# Designing a minibinder for a putative collagen-binding domain

The target is a putative collagen-binding domain-containing protein from Cohnella ginsengisoli, possibly just one domain of it.

Target sequence: MRHLKALIESRPYLSLAPAQELLASNLTGASYRVAARGDGYAYIYCPSGLYVEADGDVIPASSVEASWYDPRTGARTPAGIRDASGKLRYDAPSSGRGCDWVLTLEWTD

Starting binder: SLMAEVKAALKVLKEKVEATGNPGYQENYKKIEKKVKEAEAKGAPASELEELLNEINFFILFLDLLQ

In silico complex, binder last:
Amino acid sequence: MRHLKALIESRPYLSLAPAQELLASNLTGASYRVAARGDGYAYIYCPSGLYVEADGDVIPASSVEASWYDPRTGARTPAGIRDASGKLRYDAPSSGRGCDWVLTLEWTD
Amino acid sequence: SLMAEVKAALKVLKEKVEATGNPGYQENYKKIEKKVKEAEAKGAPASELEELLNEINFFILFLDLLQ
Repeated sequence: MRHLKALIESRPYLSLAPAQELLASNLTGASYRVAARGDGYAYIYCPSGLYVEADGDVIPASSVEASWYDPRTGARTPAGIRDASGKLRYDAPSSGRGCDWVLTLEWTD
Repeated sequence: SLMAEVKAALKVLKEKVEATGNPGYQENYKKIEKKVKEAEAKGAPASELEELLNEINFFILFLDLLQ
């Protein structure tokens, strides 16, 4: 069973419009982060891992729950619940060639 | 060339989006297509083309996982 597919299919609606406003900063070239969001959640694609700097002020809630999703295994690693304010840095569990990660952000209005 | 890679990925994305029948995905595809056309017209640098390729490849990955 494809684990990312199960996560995506559990949502009532997902718009794959880029949501780059969620990023306080980005990386360039092959390391460029791509964000997508739905109602109360976001996914940030992280080629080769590294990190995400999210803009907490863009999140329409007081707090945000984060986790790192490994598309290779379906594993989710909690990254904490934080105030949705200012620049929020999340370091991927691993980095380098073949270490793609998806940061998931969840919030309730 | 890198533009040729971007165009090849865009064609794959178009086919997958059309197969879904989802109007929201089709609208997003058109925005990506416009970005690629604009990048070609202005002779965008390699780093910008790599960024477009990441956007296209993420969307392809997402649609593949839905099937």

Every structure and binding outcome here is a computed prediction; nothing has been measured.

## Helix 3 and its neighbour

In the first step, E50L+E51D leaves the binder's predicted hold on the target looser than in the starting design, our first incumbent. The changes remove one acid from binder helix 3 and shorten the next. Neither design settles into a reliable pose, so contacts cannot explain the difference.

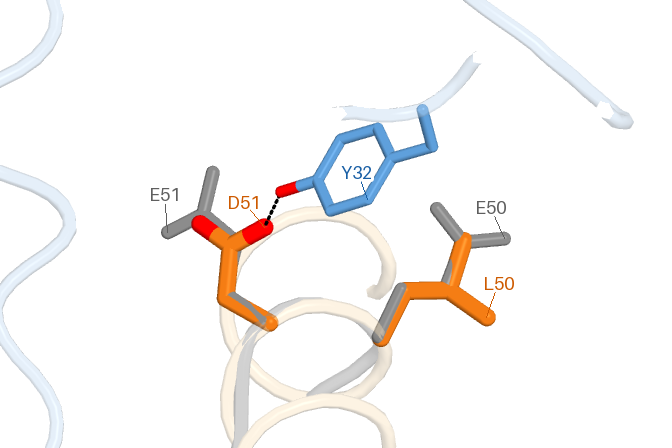
E50L and E51D near target Tyr32, with old side chains gray, new ones orange and target residues blue. Here and below, any dashes link polar atoms that lie close in one sampled model; the text counts only contacts that most of the models share.

In the F58I+D64L+L65F variant, the modelled hold is weaker. These changes, also in helix 3, move an aromatic ring toward the end of the chain and replace an acid with a hydrocarbon. The placement remains uncertain, and the starting design stays.

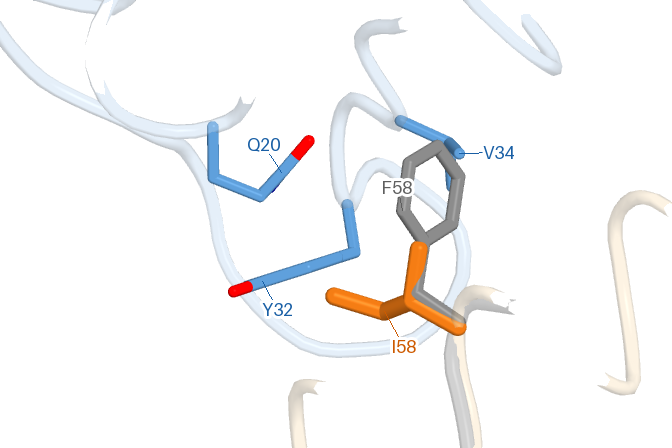
F58I with target Gln20, Tyr32 and Val34.

Once G24I+F59W is made, the predicted interaction is strengthened, and a credible pose appears. Binder Trp59, in helix 3, lies against target Leu16 and Ala36, nonpolar partners that suit its broad indole ring. Ile24 makes no lasting target contact, though replacing a flexible glycine may steady helix 2. We cannot divide the credit, and both changes enter the new incumbent.

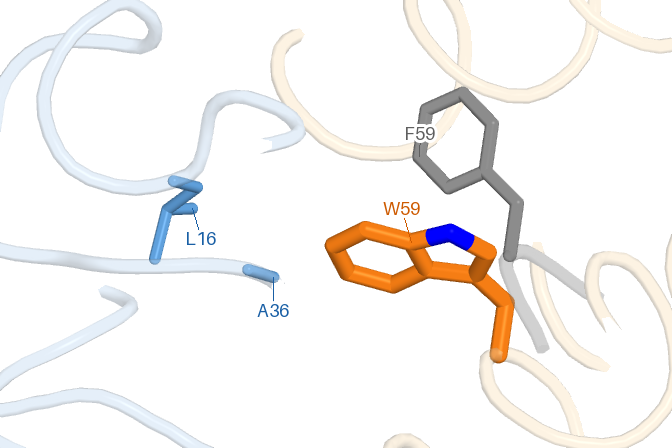
F59W with target Leu16 and Ala36.

## The target's Gly29 loop and the surface around it

K31D+N54F leaves the computed hold far looser than the incumbent's, with no dependable pose. Binder Asn54, in helix 3, hydrogen-bonds to the backbone of target Gly29, Ala30 and Tyr32 and rests on Pro47. Phenylalanine may be too bulky and nonpolar for this loop. The charge reversal at Lys31, in helix 2, involves no steady target contact but could also contribute.

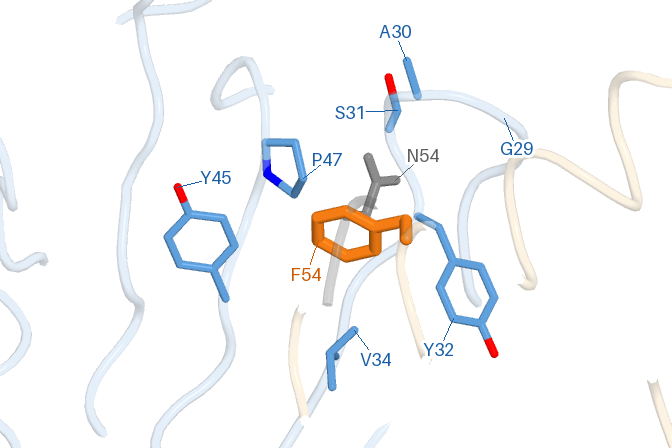
N54F beside target Gly29 to Tyr32, Val34, Tyr45 and Pro47.

In the Y25L+L61F variant, the predicted hold is weaker. Binder Tyr25, in helix 2, only grazes target Leu16, and leucine likewise grazes Leu16 and Pro18. In helix 3, Leu61 contacts target Tyr45 and Pro71, whereas Phe61 meets Met1. Binder Ile24 gains target Ala17, but Asn54 loses its bond to Tyr32 and its contact with Pro47. The binder seems to shift at the expense of the loop.

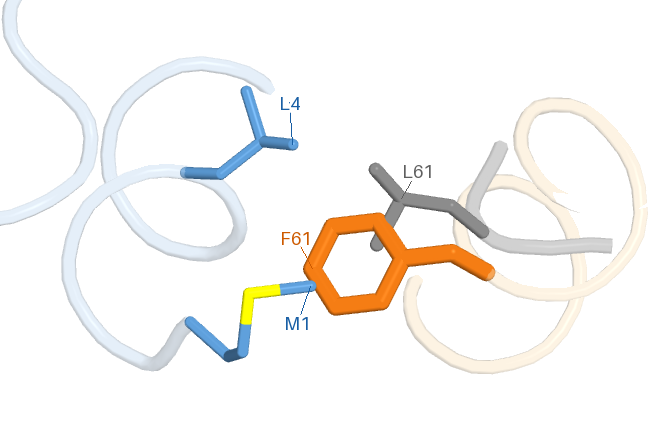
L61F with target Met1 and Leu4.

Once I24E+Y25L is made, the modelled interaction is undermined and the pose becomes uncertain. Neither helix 2 residue has much target contact to lose, so the contacts say little. Leu25 is common to this setback and the previous one, but is never tested alone.

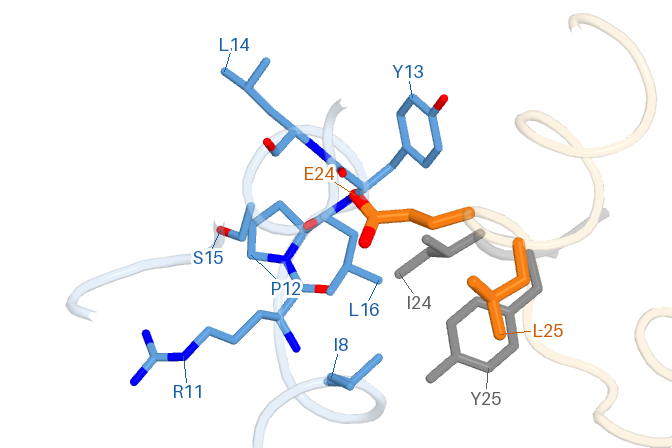
I24E and Y25L near target Ile8 and Arg11 to Leu16.

E51N+L65F leaves the predicted hold much looser, without a reliable pose. Binder Glu51 hydrogen-bonds to the backbone of target Gly29 and lies against Gly29 and Tyr32, while Leu65 contacts target Tyr69. Asparagine is still polar, but it is shorter and uncharged, and may not reach the same backbone. The larger ring at 65 is another possible cause.

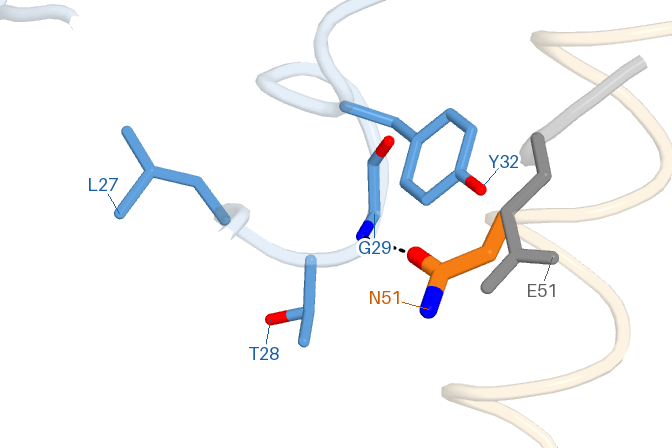
E51N with target Leu27, Thr28, Gly29 and Tyr32.

In the N28D+E50S variant, the computed hold is far weaker and no clear pose survives. Binder Glu50 rests on target Gly29 and Ala30 and hydrogen-bonds to the Ala30 backbone, which serine is probably too short to reproduce. Asn28, in helix 2, has no steady target partner, though adding charge there need not be harmless.

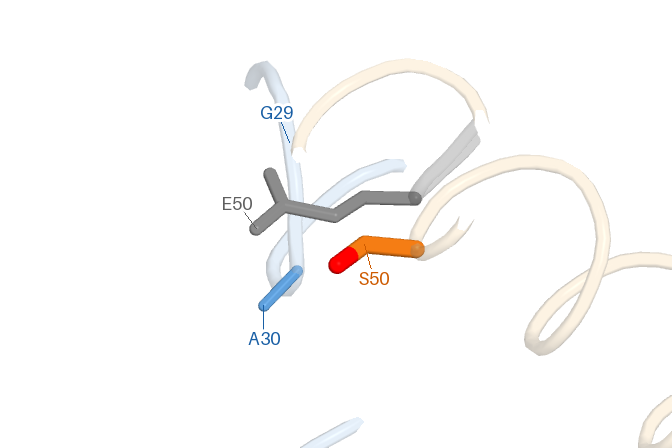
E50S with target Gly29 and Ala30.

## The target's strands and the adjoining loop

Once E51H+E55R+F58K is made, the predicted interaction is severely undermined and the binder has no settled placement. Its Phe58 covers target Val34, Ala36, Tyr43 and Tyr45, a largely hydrophobic patch where lysine's charge would be costly to bury. The variant also removes Glu51 from the loop and reverses the charge of Glu55, which only brushes target Val34. Any of these could matter.

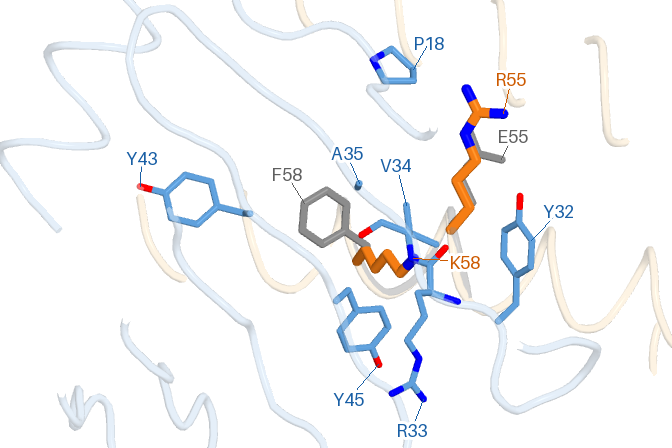
E55R and F58K with target Pro18, Tyr32 to Ala35, Tyr43 and Tyr45.

I24W+E51I leaves the modelled hold far looser, again with an uncertain pose. Isoleucine's side chain cannot make the hydrogen bond from binder Glu51 to target Gly29. Tryptophan meanwhile adds considerable bulk at binder position 24, which has no steady target contact in the incumbent.

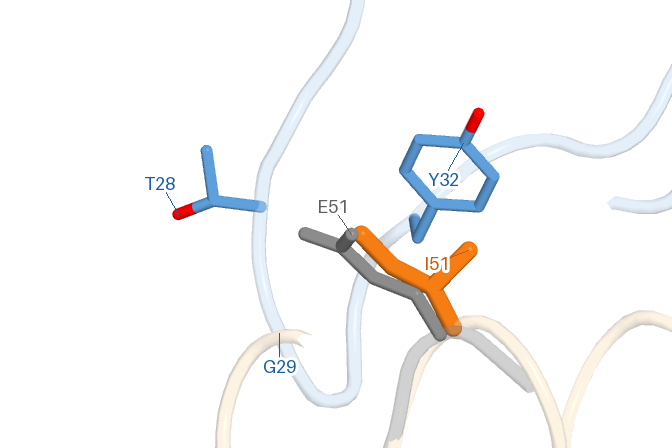
E51I with target Thr28, Gly29 and Tyr32.

In the S47D+N54F+L66Q variant, the predicted hold is much weaker and the pose is lost. Binder Ser47 and Leu66, both in helix 3, only skim target Gly29 and Ile8, respectively. Asn54 has far more contact to give up, so suspicion falls again on the ring placed beside the loop backbone.

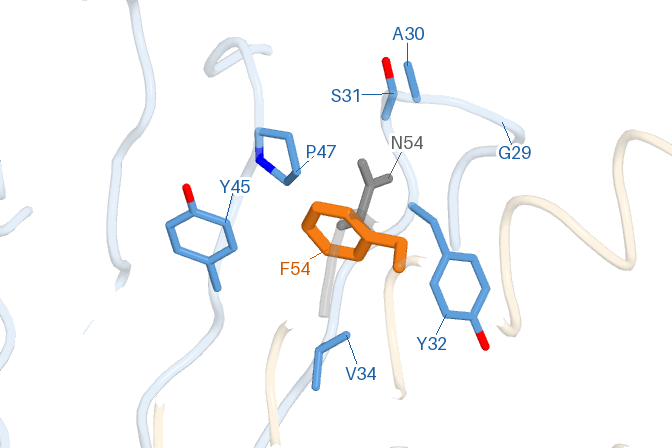
N54F with target Gly29 to Tyr32, Val34, Tyr45 and Pro47.

Once E50D+F58Y+L65A is made, the computed interaction is undermined, although a pose persists. The shorter binder Asp50 keeps target Gly29 but loses Ala30. Tyr58 keeps target Val34 and Tyr45 but loses Ala36 and Tyr43, and Ala65 no longer reaches Tyr69. Binder Tyr25 gains a hydrogen bond to the target Leu16 backbone, while Asn54 leaves Pro47. Even modest substitutions can together thin out the packing.

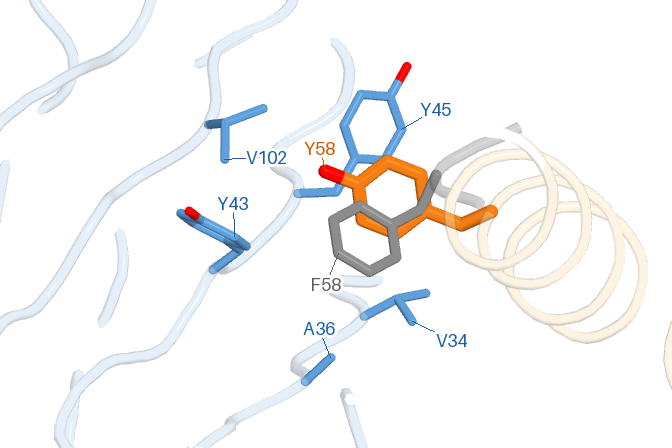
F58Y with target Val34, Ala36, Tyr43, Tyr45 and Val102.

## Helix 3, from the Gly29 loop to the target's helix

E51N+N54L leaves the predicted hold looser, with no trustworthy pose. Both original binder side chains hydrogen-bond to the target's loop backbone. Leucine resembles asparagine in size but lacks its polar groups, so bulk may not be the only concern at 54.

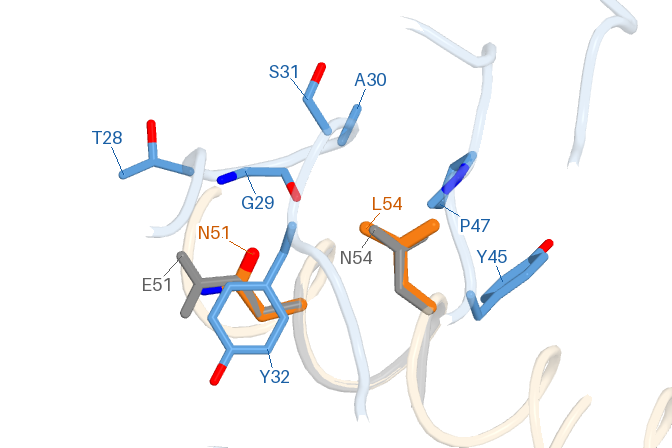
E51N and N54L with target Thr28 to Tyr32, Tyr45 and Pro47.

In the E51S+L66M variant, the modelled hold is far weaker and the placement unreliable. Methionine is a mild replacement for binder Leu66, which is only lightly in touch with target Ile8. The likelier cause is serine's failure to match the reach of Glu51 toward target Gly29 and Tyr32.

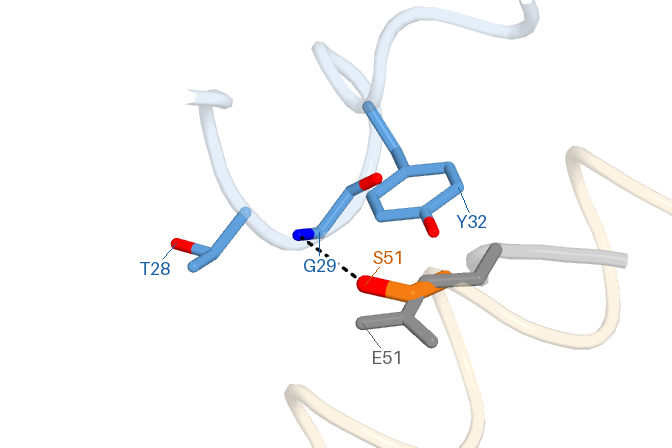
E51S with target Thr28, Gly29 and Tyr32.

Once N28E+N54F+F62M is made, the predicted interaction is badly undermined and the pose dissolves. Binder Phe62 gives up its ring, which sits against target Ile8 and Tyr43, and position 28 gains a charge without having a steady target partner. Phe54 has now accompanied large losses with different companion changes, which strengthens the case against it without isolating it.

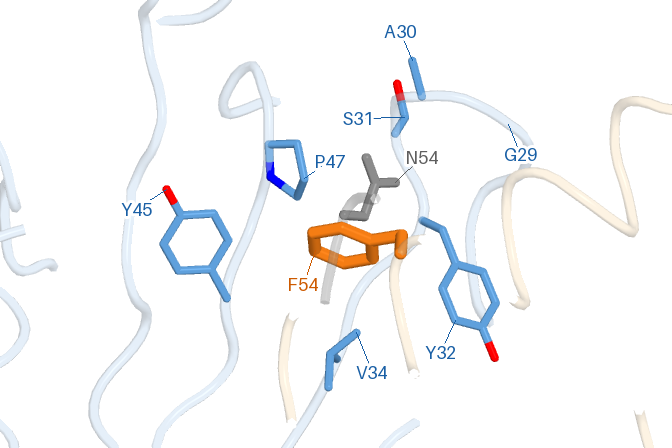
N54F near target Gly29 to Tyr32, Val34, Tyr45 and Pro47.

N54E+F62I leaves the computed hold tighter. Binder Glu54 lies against target Ala30 and Tyr32 without asparagine's backbone hydrogen bonds, so those bonds are dispensable here. Since phenylalanine and leucine appear only in weaker variants, we may infer that this position prefers a polar side chain. Binder Ile62 keeps target Ile8 and trades Tyr43 for Leu16, a good aliphatic match.

Elsewhere, binder Tyr25 bonds to the target Leu16 backbone and Leu61 meets Leu4, while Glu50 loses Ala30. The gain may reflect this wider resettling. Both changes pass into the new incumbent.

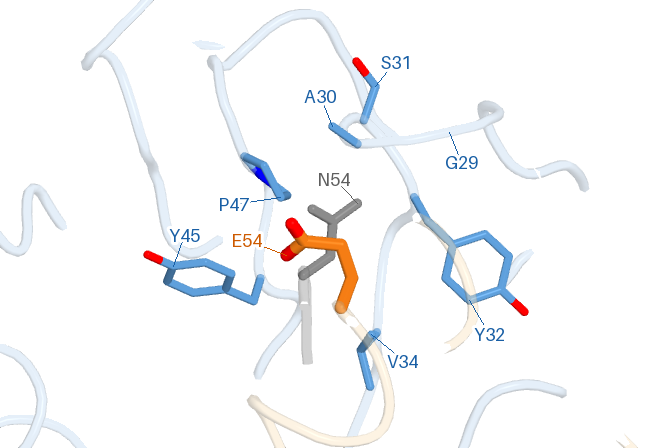
N54E with target Gly29 to Tyr32, Val34, Tyr45 and Pro47.

## The target's Leu16 to Pro18 loop

In the I24Q+W59F variant, the predicted hold is far weaker, with no convincing pose. In the incumbent, binder Ile24 rests on target Ala17, and Trp59 spans Ala17, Pro18 and Ala36. A polar glutamine and a smaller ring plausibly cover this nonpolar surface less well, though their effects cannot be separated.

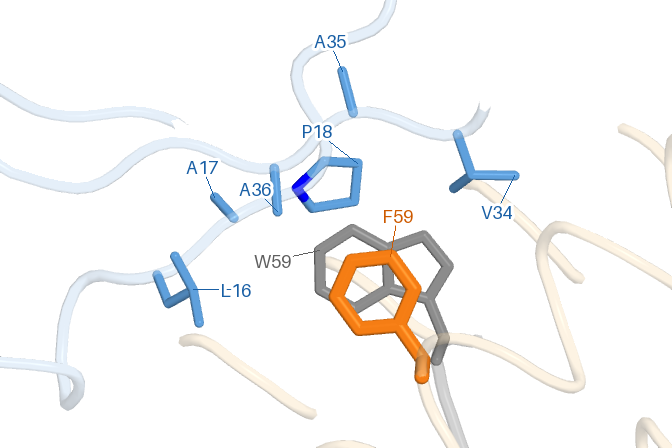
W59F with target Leu16 to Pro18 and Val34 to Ala36.

Once Y25M+S47D+L61H is made, the modelled interaction is greatly strengthened, and all three changes are kept. Binder Met25 gives up tyrosine's packing and backbone bond at target Leu16 and only brushes Leu16, Ala17 and Pro18. Asp47 skims target Thr28 and Gly29, much as serine skimmed Gly29. His61 grazes target Met1 and Leu4, where leucine sat against Leu4.

Binder Ile24 gains target Ser15 and Leu66 settles onto Ile8, while Ile62 loses Leu16 and Leu65 loses Ile8. These contacts do not readily explain so large a gain. Asp47 also appeared in a much weaker variant, a reminder that a combined outcome does not judge each change.

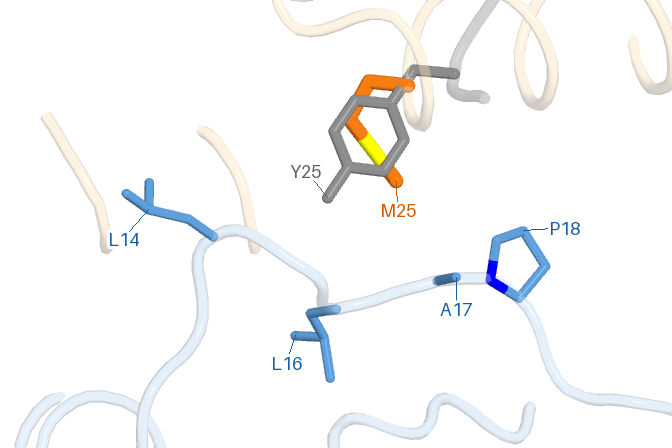
Y25M with target Leu14, Leu16, Ala17 and Pro18.

## What the target asks of a binder

The best design carries G24I+Y25M+S47D+N54E+F59W+L61H+F62I. It has a confidently modelled interface and is predicted to bind far better than the start.

Final binder: SLMAEVKAALKVLKEKVEATGNPIMQENYKKIEKKVKEAEAKGAPADELEELLEEINFWIHILDLLQ

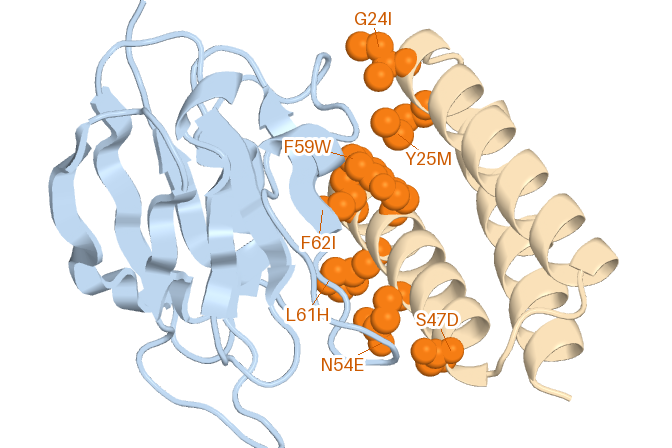
The final complex, with the target pale blue, the binder pale orange and side chains that differ from the start as orange spheres.

The predictions favor an aromatic centre on helix 3: binder Phe58 on target Val34, Ala36 and Tyr45, and Trp59 on Ala17, Pro18 and Ala36. Aliphatic side chains suit the helix's end, where binder Ile62 meets target Ile8, Leu65 meets Leu4 and Lys5, and Leu66 meets Ile8 and Tyr13. The Leu65 backbone also hydrogen-bonds to Lys5.

At the target's Gly29 loop, they favor long polar side chains, here binder Glu50, Glu51 and Glu54, with Glu51 bonding to the Gly29 backbone. Along the other loop, binder Ile24 covers target Ser15 and Ala17, Asn28 rests on Pro18, and Asn22 bonds to the Leu14 backbone.

The predictions discourage shortening Glu50, replacing Glu51, putting a hydrophobic residue at 54, altering Phe58 or shrinking Trp59. Because every step combines changes, these preferences are inferences, firmest where the pattern recurs, as at 51 and 54.